# Mutating a minibinder against an Arcobacter restriction endonuclease

The target is a restriction endonuclease, or possibly one domain of it, from an unclassified Arcobacter.

Target sequence: MYNCSNIVIDFEVKVYEKVDSSDKYLDLLVYELEKPDNKYAIEFKAPMKSASGNSNQTKTRKKIYKDIARLSYLKEHNKHIINGYFFMITDEKPYFNASTKRDNTFNTSNGHSGNLSSFRNHYKLKNTFNFDFIWENIDENSIVGKFAWLKCIKV

Starting minibinder sequence: GKDKDKDKEREERKRKLLIFLKAAFKDILIDILNGEGNNEDDLEMQIEAAEAALERIVKRLFKRDRR

This is the structural model for those sequences.
Amino acid sequence: MYNCSNIVIDFEVKVYEKVDSSDKYLDLLVYELEKPDNKYAIEFKAPMKSASGNSNQTKTRKKIYKDIARLSYLKEHNKHIINGYFFMITDEKPYFNASTKRDNTFNTSNGHSGNLSSFRNHYKLKNTFNFDFIWENIDENSIVGKFAWLKCIKV
Amino acid sequence: GKDKDKDKEREERKRKLLIFLKAAFKDILIDILNGEGNNEDDLEMQIEAAEAALERIVKRLFKRDRR
């Protein structure tokens, strides 16, 4: 007879209402059915080109850091959240190509080490940490699909 | 015509995103279940059981305006 752990996946879970007035929902909350006090939070981004052009990359890069900060908020302020995980996939090279812009506050380029200092006060973060943007499939020399994805950032 | 080509391209992008999300979710499950120490064979079963949920995420990401 076959046995396996039961995984529960909840979508759009209201968890940020104490810190955000309008953007209150987490994408995924995951846990084992038998261990409901040990939960794992997941946020996703998938900015993609559309017929009208590129995404708003400056705004989206700030939202990427916001997502990571919100996962850190959950881990620090919700005793049932064990870890947070941030994933991203895109077909827009400026997210992973080196930036020539003067302002690097929300840089997501490949190899960049980011931090949450811009969000520390808003999300009441006591701990600081650095996280690396490690992009995969960025060598698109004519052959691969146009997607690159971020190695998961664990919080 | 061209509308059908755009629909085919969108469906292919959704399929690729689903493959990515399954692989990423496997990494999360390894992290979660590592403390249990058994039944590594369960990972693929858990991913398949979660497939409908992951498909809903993909549909939501493509429906999201984010504008």

Nothing here has been measured: all structures and all changes in binding are computed predictions.

## L17K

The starting design is the first baseline. Its Leu17, in the first helix, rests against the target's Ile89, and this mutant replaces it with lysine.

Predicted affinity falls, and the model can no longer place the binder reliably. A likely reason is that a long, positively charged side chain is poorly accommodated beside a nonpolar isoleucine.

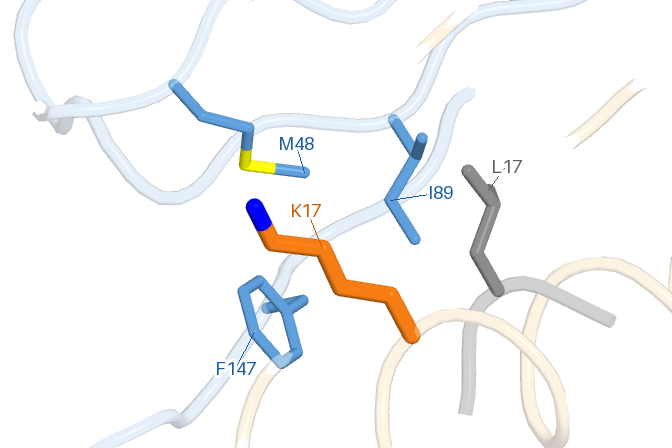
Close-up of L17K near target Met48, Ile89 and Phe147, with the old side chain gray, the new one orange and target residues blue. Throughout, dashed lines are the polar contacts of just the one model drawn; the description keeps to bonds found in a majority of the models.

## I32R, M45D and R60Y

Binder Ile32, in the first helix, lies against target Glu32 and Tyr40. In the second helix, Met45 has no lasting contact, while Arg60 forms a salt bridge with target Glu12.

Computed binding goes down sharply, leaving no dependable model of the complex. Tyrosine cannot keep the salt bridge, and arginine may be too large for position 32, but the three effects cannot be separated.

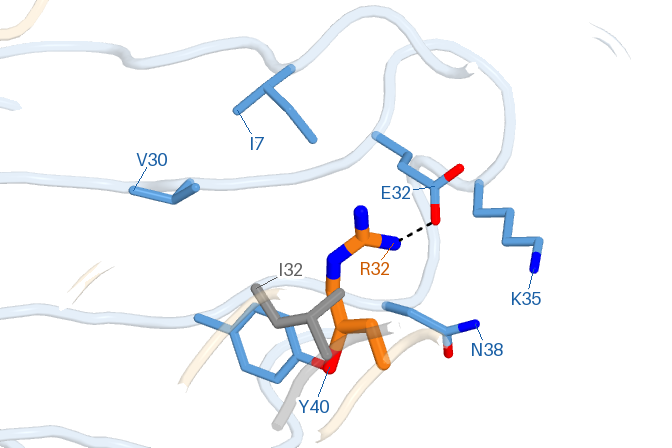
I32R, shown with target residues including Val30, Glu32 and Tyr40.

## E36Q, L61N and R64T

Glu36, in the binder's loop, pairs with target Lys35. In the second helix, Leu61 touches target Ala46, and Arg64 has no consistent partner.

The predicted effect is negative, and the binder's position becomes uncertain. Glutamine gives up a charge pair and asparagine makes a nonpolar contact polar; either could contribute.

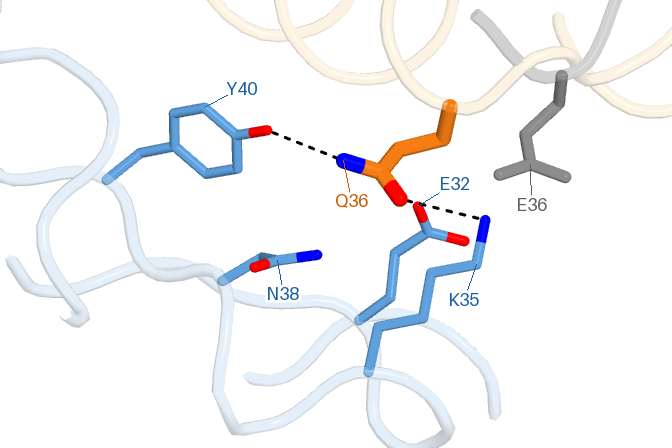
E36Q, shown with target Glu32, Lys35, Asn38 and Tyr40.

## L29I

Leu29, in the binder's first helix, meets target Ile7. Isoleucine has the same atoms but branches closer to the backbone.

Predicted affinity is lower. Ile29 still reaches Ile7, but the binder shifts, so that its Gln46 loses its packing with Ile7 and its Arg60 with target Glu12. Shape appears to matter here as well as hydrophobicity.

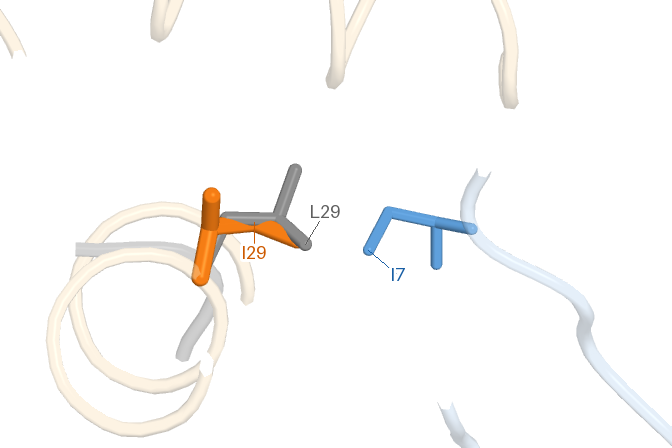
L29I beside target Ile7.

## A24V, N39S and D41F

Binder Ala24, in the first helix, sits against target Phe87. Neither Asn39 in the loop nor Asp41 in the second helix holds a steady contact.

Predicted affinity is essentially unchanged, so the baseline stays. Val24 keeps the Phe87 contact, and the other new residues find no partners. There seems to be room for valine, with no evident benefit.

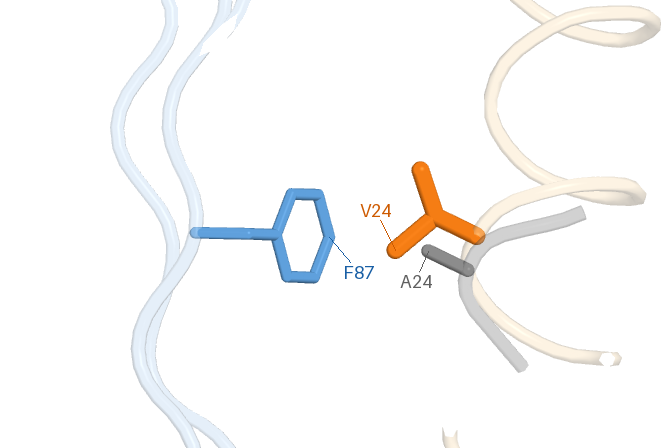
A24V beside target Phe87.

## K6D, E9H and I32V

Lys6 and Glu9, early in the binder's first helix, have no regular contact with the target. Ile32 touches target Glu32 and Tyr40.

Predicted affinity rises, and this mutant becomes the baseline. Asp6 remains unengaged, and the smaller Val32 keeps only Tyr40. His9 now lies against target Ile143 and Val144, as does binder Glu12, while binder Arg13 gains target Lys49. The added packing around this target loop is a plausible explanation, although no mutation is tested alone.

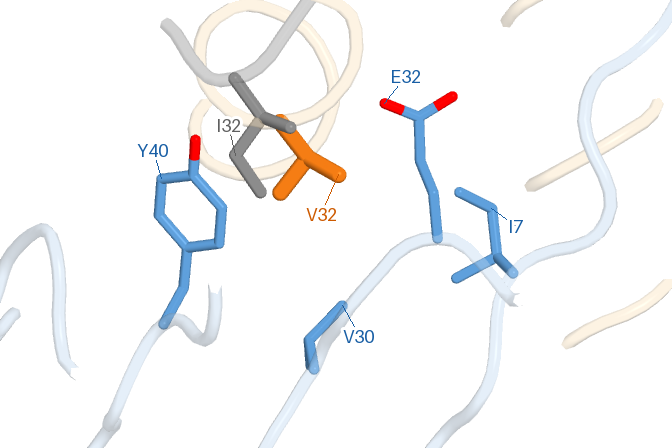
I32V, shown with target Ile7, Val30, Glu32 and Tyr40.

## F20Q, D31L and D42N

In the binder's first helix, Phe20 nestles among target Phe87, Met88, Ile89 and Trp149. Asp31 hydrogen-bonds to target Tyr85 and forms a salt bridge with Lys154. Asp42, in the second helix, only grazes target Tyr2 and Cys4.

Predicted affinity is much lower, and no trustworthy binding arrangement emerges. The mutant puts a polar amide in a hydrophobic patch and a hydrocarbon where polar bonds were made. Both mismatches probably count, in unknown proportions.

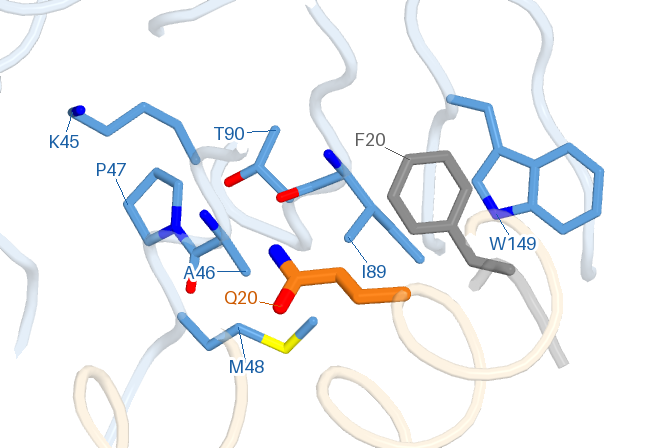
F20Q overlaid on the baseline's pose, with target residues including Met48, Ile89 and Trp149.

## K8E and I28D

Both positions are in the binder's first helix. Lys8 brushes target Ile143, whereas Ile28 fits against target Ile42, Tyr85 and Phe87.

Computed binding drops steeply, and the model cannot settle on a placement. I28D is the likelier cause, since burying a carboxylate among nonpolar side chains strips away its water without compensation. The charge reversal at position 8 may also play a part.

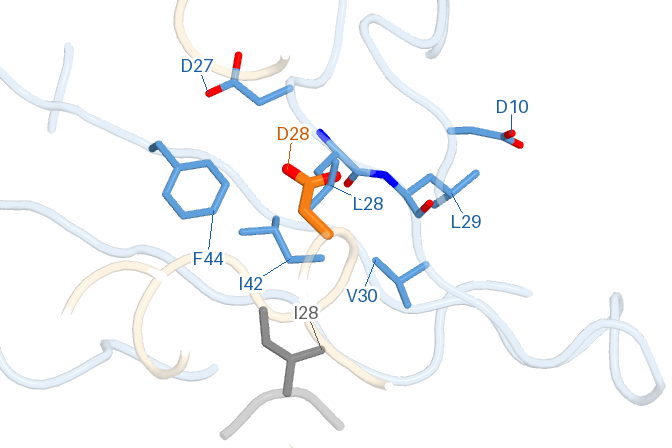
I28D overlaid on the baseline's pose, with target residues including Val30, Ile42 and Phe44.

## F62L

Phe62, late in the binder's second helix, makes no sustained contact with the target. Leucine is smaller but still hydrophobic.

The predicted effect is positive, and F62L joins the baseline. Leu62 lightly touches target Met48, while binder Ile19 loses target Trp149 and binder Gln46 loses its hydrogen bond to the backbone of target Ser5. The gain belongs to this one mutation, but the contacts do not readily explain it.

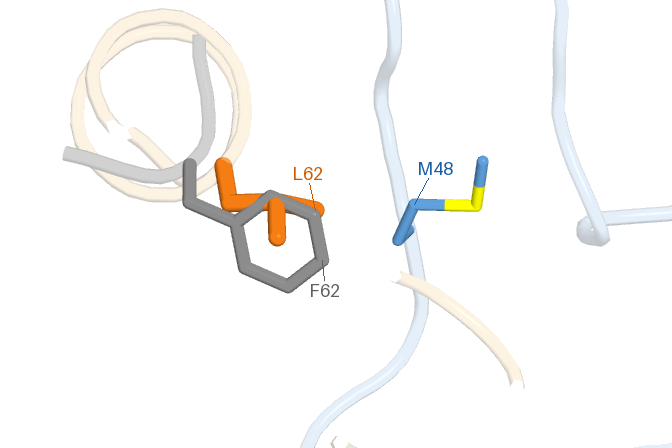
F62L beside target Met48.

## E44K, L61M and R64K

These mutations lie in the binder's second helix. Glu44 has no steady partner, and Leu61 contacts target Phe44 and Ala46. In the present baseline, Arg64 forms a salt bridge with target Asp27 and a hydrogen bond to the Phe44 backbone, despite the like charge of target Lys45 nearby.

Predicted affinity falls a long way. Lys44 is unengaged and Met61 keeps leucine's partners, but Lys64 retains none of arginine's. Binder Leu17 trades target Ala46 for Ile89, and binder Glu12 loses a hydrogen bond to target Ser142. Arginine's branched, planar tip may bridge groups that lysine's single amine cannot, though the other mutations could share the blame.

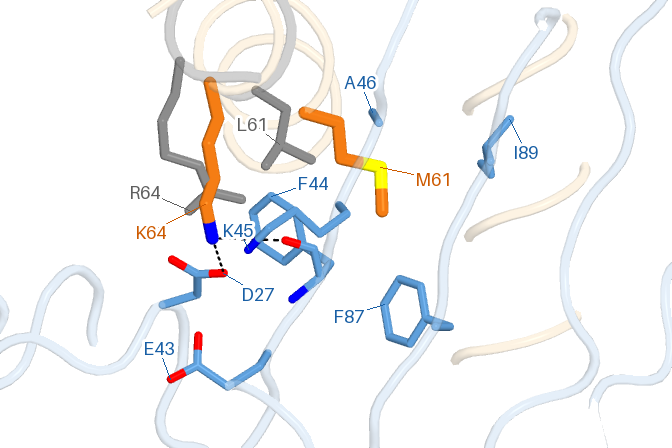
R64K and L61M, with target residues including Asp27, Phe44, Lys45 and Ala46.

## A49L and L61M

L61M returns, again replacing the leucine against target Phe44 and Ala46. It is paired with a mutation of Ala49, a second-helix binder residue without a stable contact.

Computed binding goes down. Leu49 gains nothing, Met61 keeps the same neighbors, and binder Leu17 again loses target Ala46. That recurring loss suggests that flexible methionine disturbs the local packing, although L61M is never tested by itself.

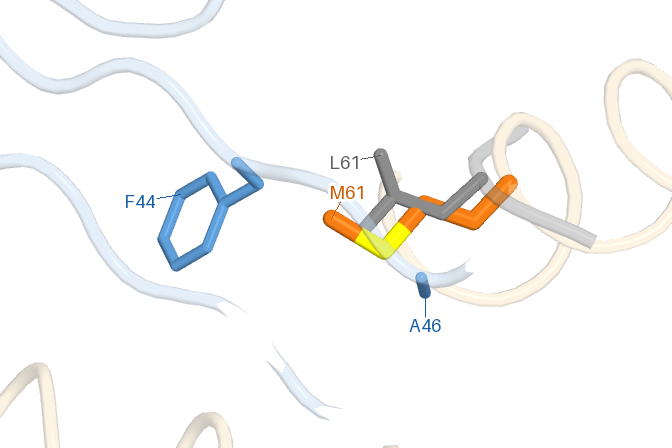
L61M beside target Phe44 and Ala46.

## A24L and E44Q

Binder Ala24 faces target Phe87, and binder Glu44 has no persistent contact.

The predicted effect is strongly negative. Leu24 reaches target Cys152 as well as Phe87, and binder Arg60 gains target Phe11. However, binder Ile28 loses Phe87, His9 loses target Val144, and Glu12 loses its bond to target Ser142. Leucine may wedge open a space that tolerates valine. Gln44 stays unengaged, but both mutants that replace Glu44 fare poorly, so that change cannot be dismissed.

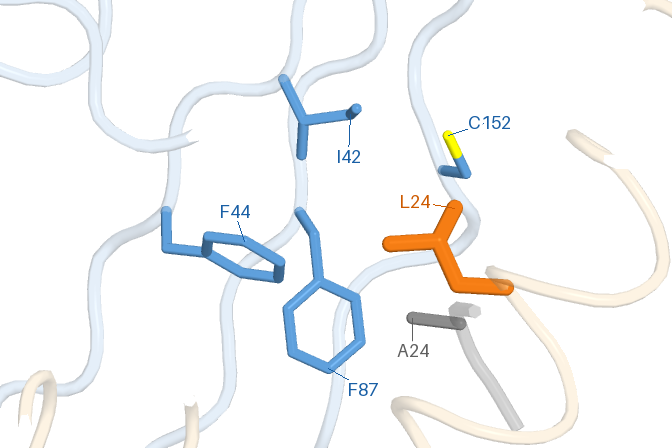
A24L, shown with target Ile42, Phe44, Phe87 and Cys152.

## L17T and I57H

Binder Leu17 now rests on target Ala46. Ile57, in the second helix, lies against target Phe11, Leu28 and Phe44.

Predicted affinity is higher, and both mutations enter the baseline. Thr17 skims target Ala46, Met48 and Ile89. His57 keeps Phe11 and exchanges its other partners for target Asp27. Binder Gln46 regains target Ile7, while Arg56 loses Phe11.

Histidine may suit a border between aromatic and acidic residues. Threonine, unlike the earlier lysine, is compact and uncharged, which may explain why position 17 accepts it. Neither mutation can be credited alone.

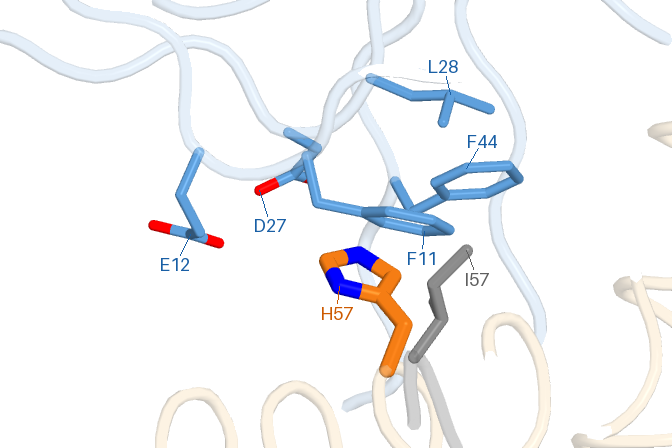
I57H, with target residues including Phe11, Asp27, Leu28 and Phe44.

## V32F

Binder Val32 touches target Tyr40. This mutant puts a large aromatic ring in its place.

Computed binding goes down substantially. Phe32 reaches target Ile7 and Glu32 as well as Tyr40, and binder Ile28 gains target Tyr85. More contact evidently need not mean a better fit. Crowding is a possible cause, consistent with the results for the mutants carrying large arginine and small valine here.

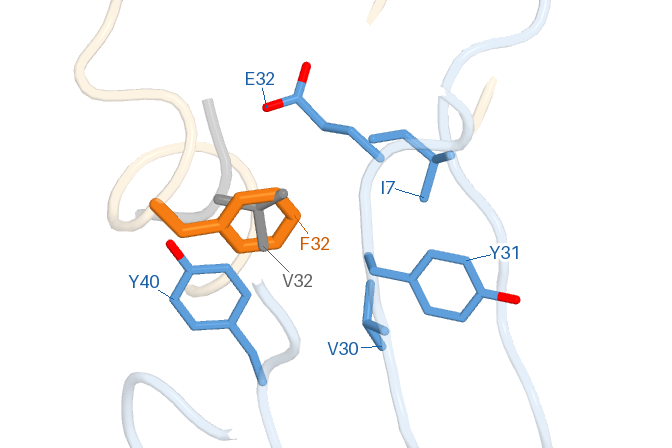
V32F, with target residues including Ile7, Glu32 and Tyr40.

## E12K, A23V and R67Q

Binder Glu12 hydrogen-bonds to target Ser142 and lies along Ile143, Val144 and Phe147, close to the like-charged Asp139. Ala23, also in the first helix, has no steady contact, and the terminal Arg67 just reaches target Asn56.

Predicted affinity falls markedly, and the complex is no longer modelled with confidence. Lysine might seem a better neighbor for Asp139, but it cannot accept a hydrogen bond as glutamate does. That may outweigh any electrostatic gain, though the other mutations leave the cause open.

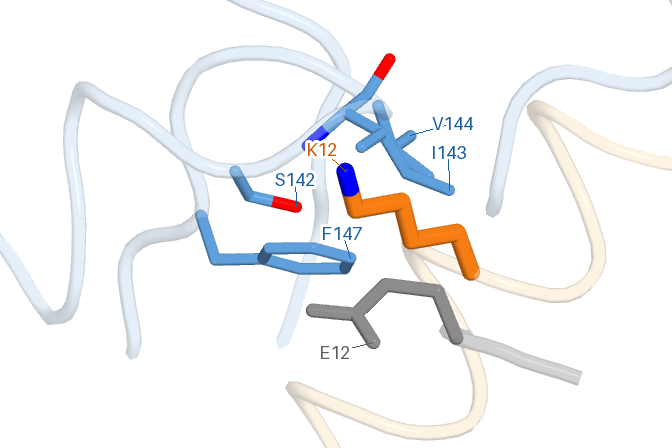
E12K overlaid on the baseline's pose, with target Ser142, Ile143, Val144 and Phe147.

## F25V, L29F and Q46L

In the binder's first helix, Phe25 touches target Ile9 and Leu29 touches target Ile7. Gln46, in the second, also meets Ile7 and hydrogen-bonds to the backbone of target Ser5.

The predicted effect is large and negative, with no reliable placement of the binder. Valine may leave a gap, phenylalanine may crowd Ile7, and leucine's side chain cannot make the hydrogen bond. Their contributions are unresolved, but L29I has already suggested that position 29 is sensitive to shape.

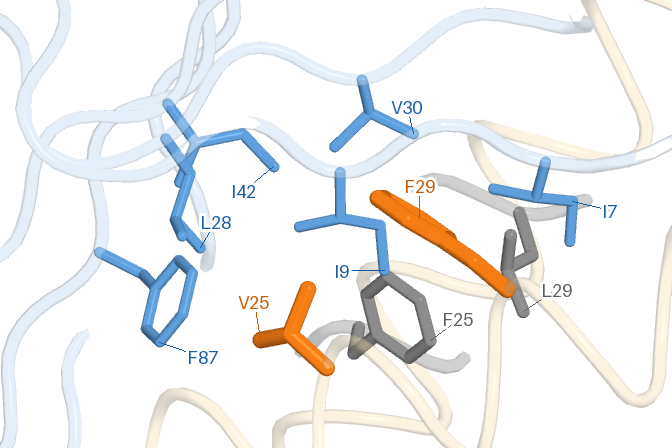
L29F and F25V, with target residues including Ile7, Ile9 and Val30.

## The final design

The best design overall carries K6D, E9H, L17T, I32V, I57H and F62L. Its predicted affinity is far higher than that of the start, and its interface is modelled with confidence.

Final sequence: GKDKDDDKHREERKRKTLIFLKAAFKDILIDVLNGEGNNEDDLEMQIEAAEAALERHVKRLLKRDRR

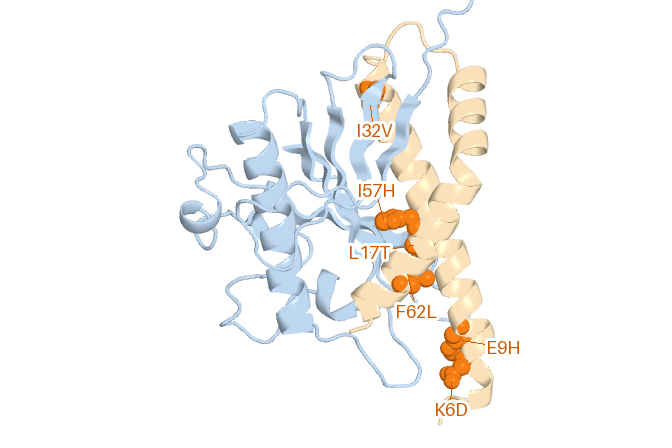
The final complex, with the target pale blue, the binder pale orange and the side chains that differ from the start as orange spheres.

## What the target wants from a binder

The predictions favor a closely fitted hydrophobic face over the target's strands. Binder Phe20, Ala24 and Ile28 cover target Phe87 and its neighbors, Phe25 and Leu29 meet target Ile9 and Ile7, and Leu21 and Leu61 meet target Phe44. Small side chains are preferred at binder positions 24 and 32, and leucine over phenylalanine at 62.

Around this face, the favored designs keep specific polar pairings: binder Glu12 with target Ser142, Arg13 with Asp91, Lys16 with Asp139, Asp31 with Tyr85 and Lys154, Gln46 with Ser5, and Arg64 with Asp27. Binder His9 beside target Ile143 and Val144, His57 beside target Phe11 and Asp27, and a compact Thr17 are also favored, though each arrives with other mutations.

The predictions argue against charge at binder positions 17 and 28, bulk at 24 and 32, and the loss of established polar bonds. The evidence is clearest for the single mutations L17K, L29I and V32F, which suggest that neither chemical similarity nor extra contact makes up for a poor fit.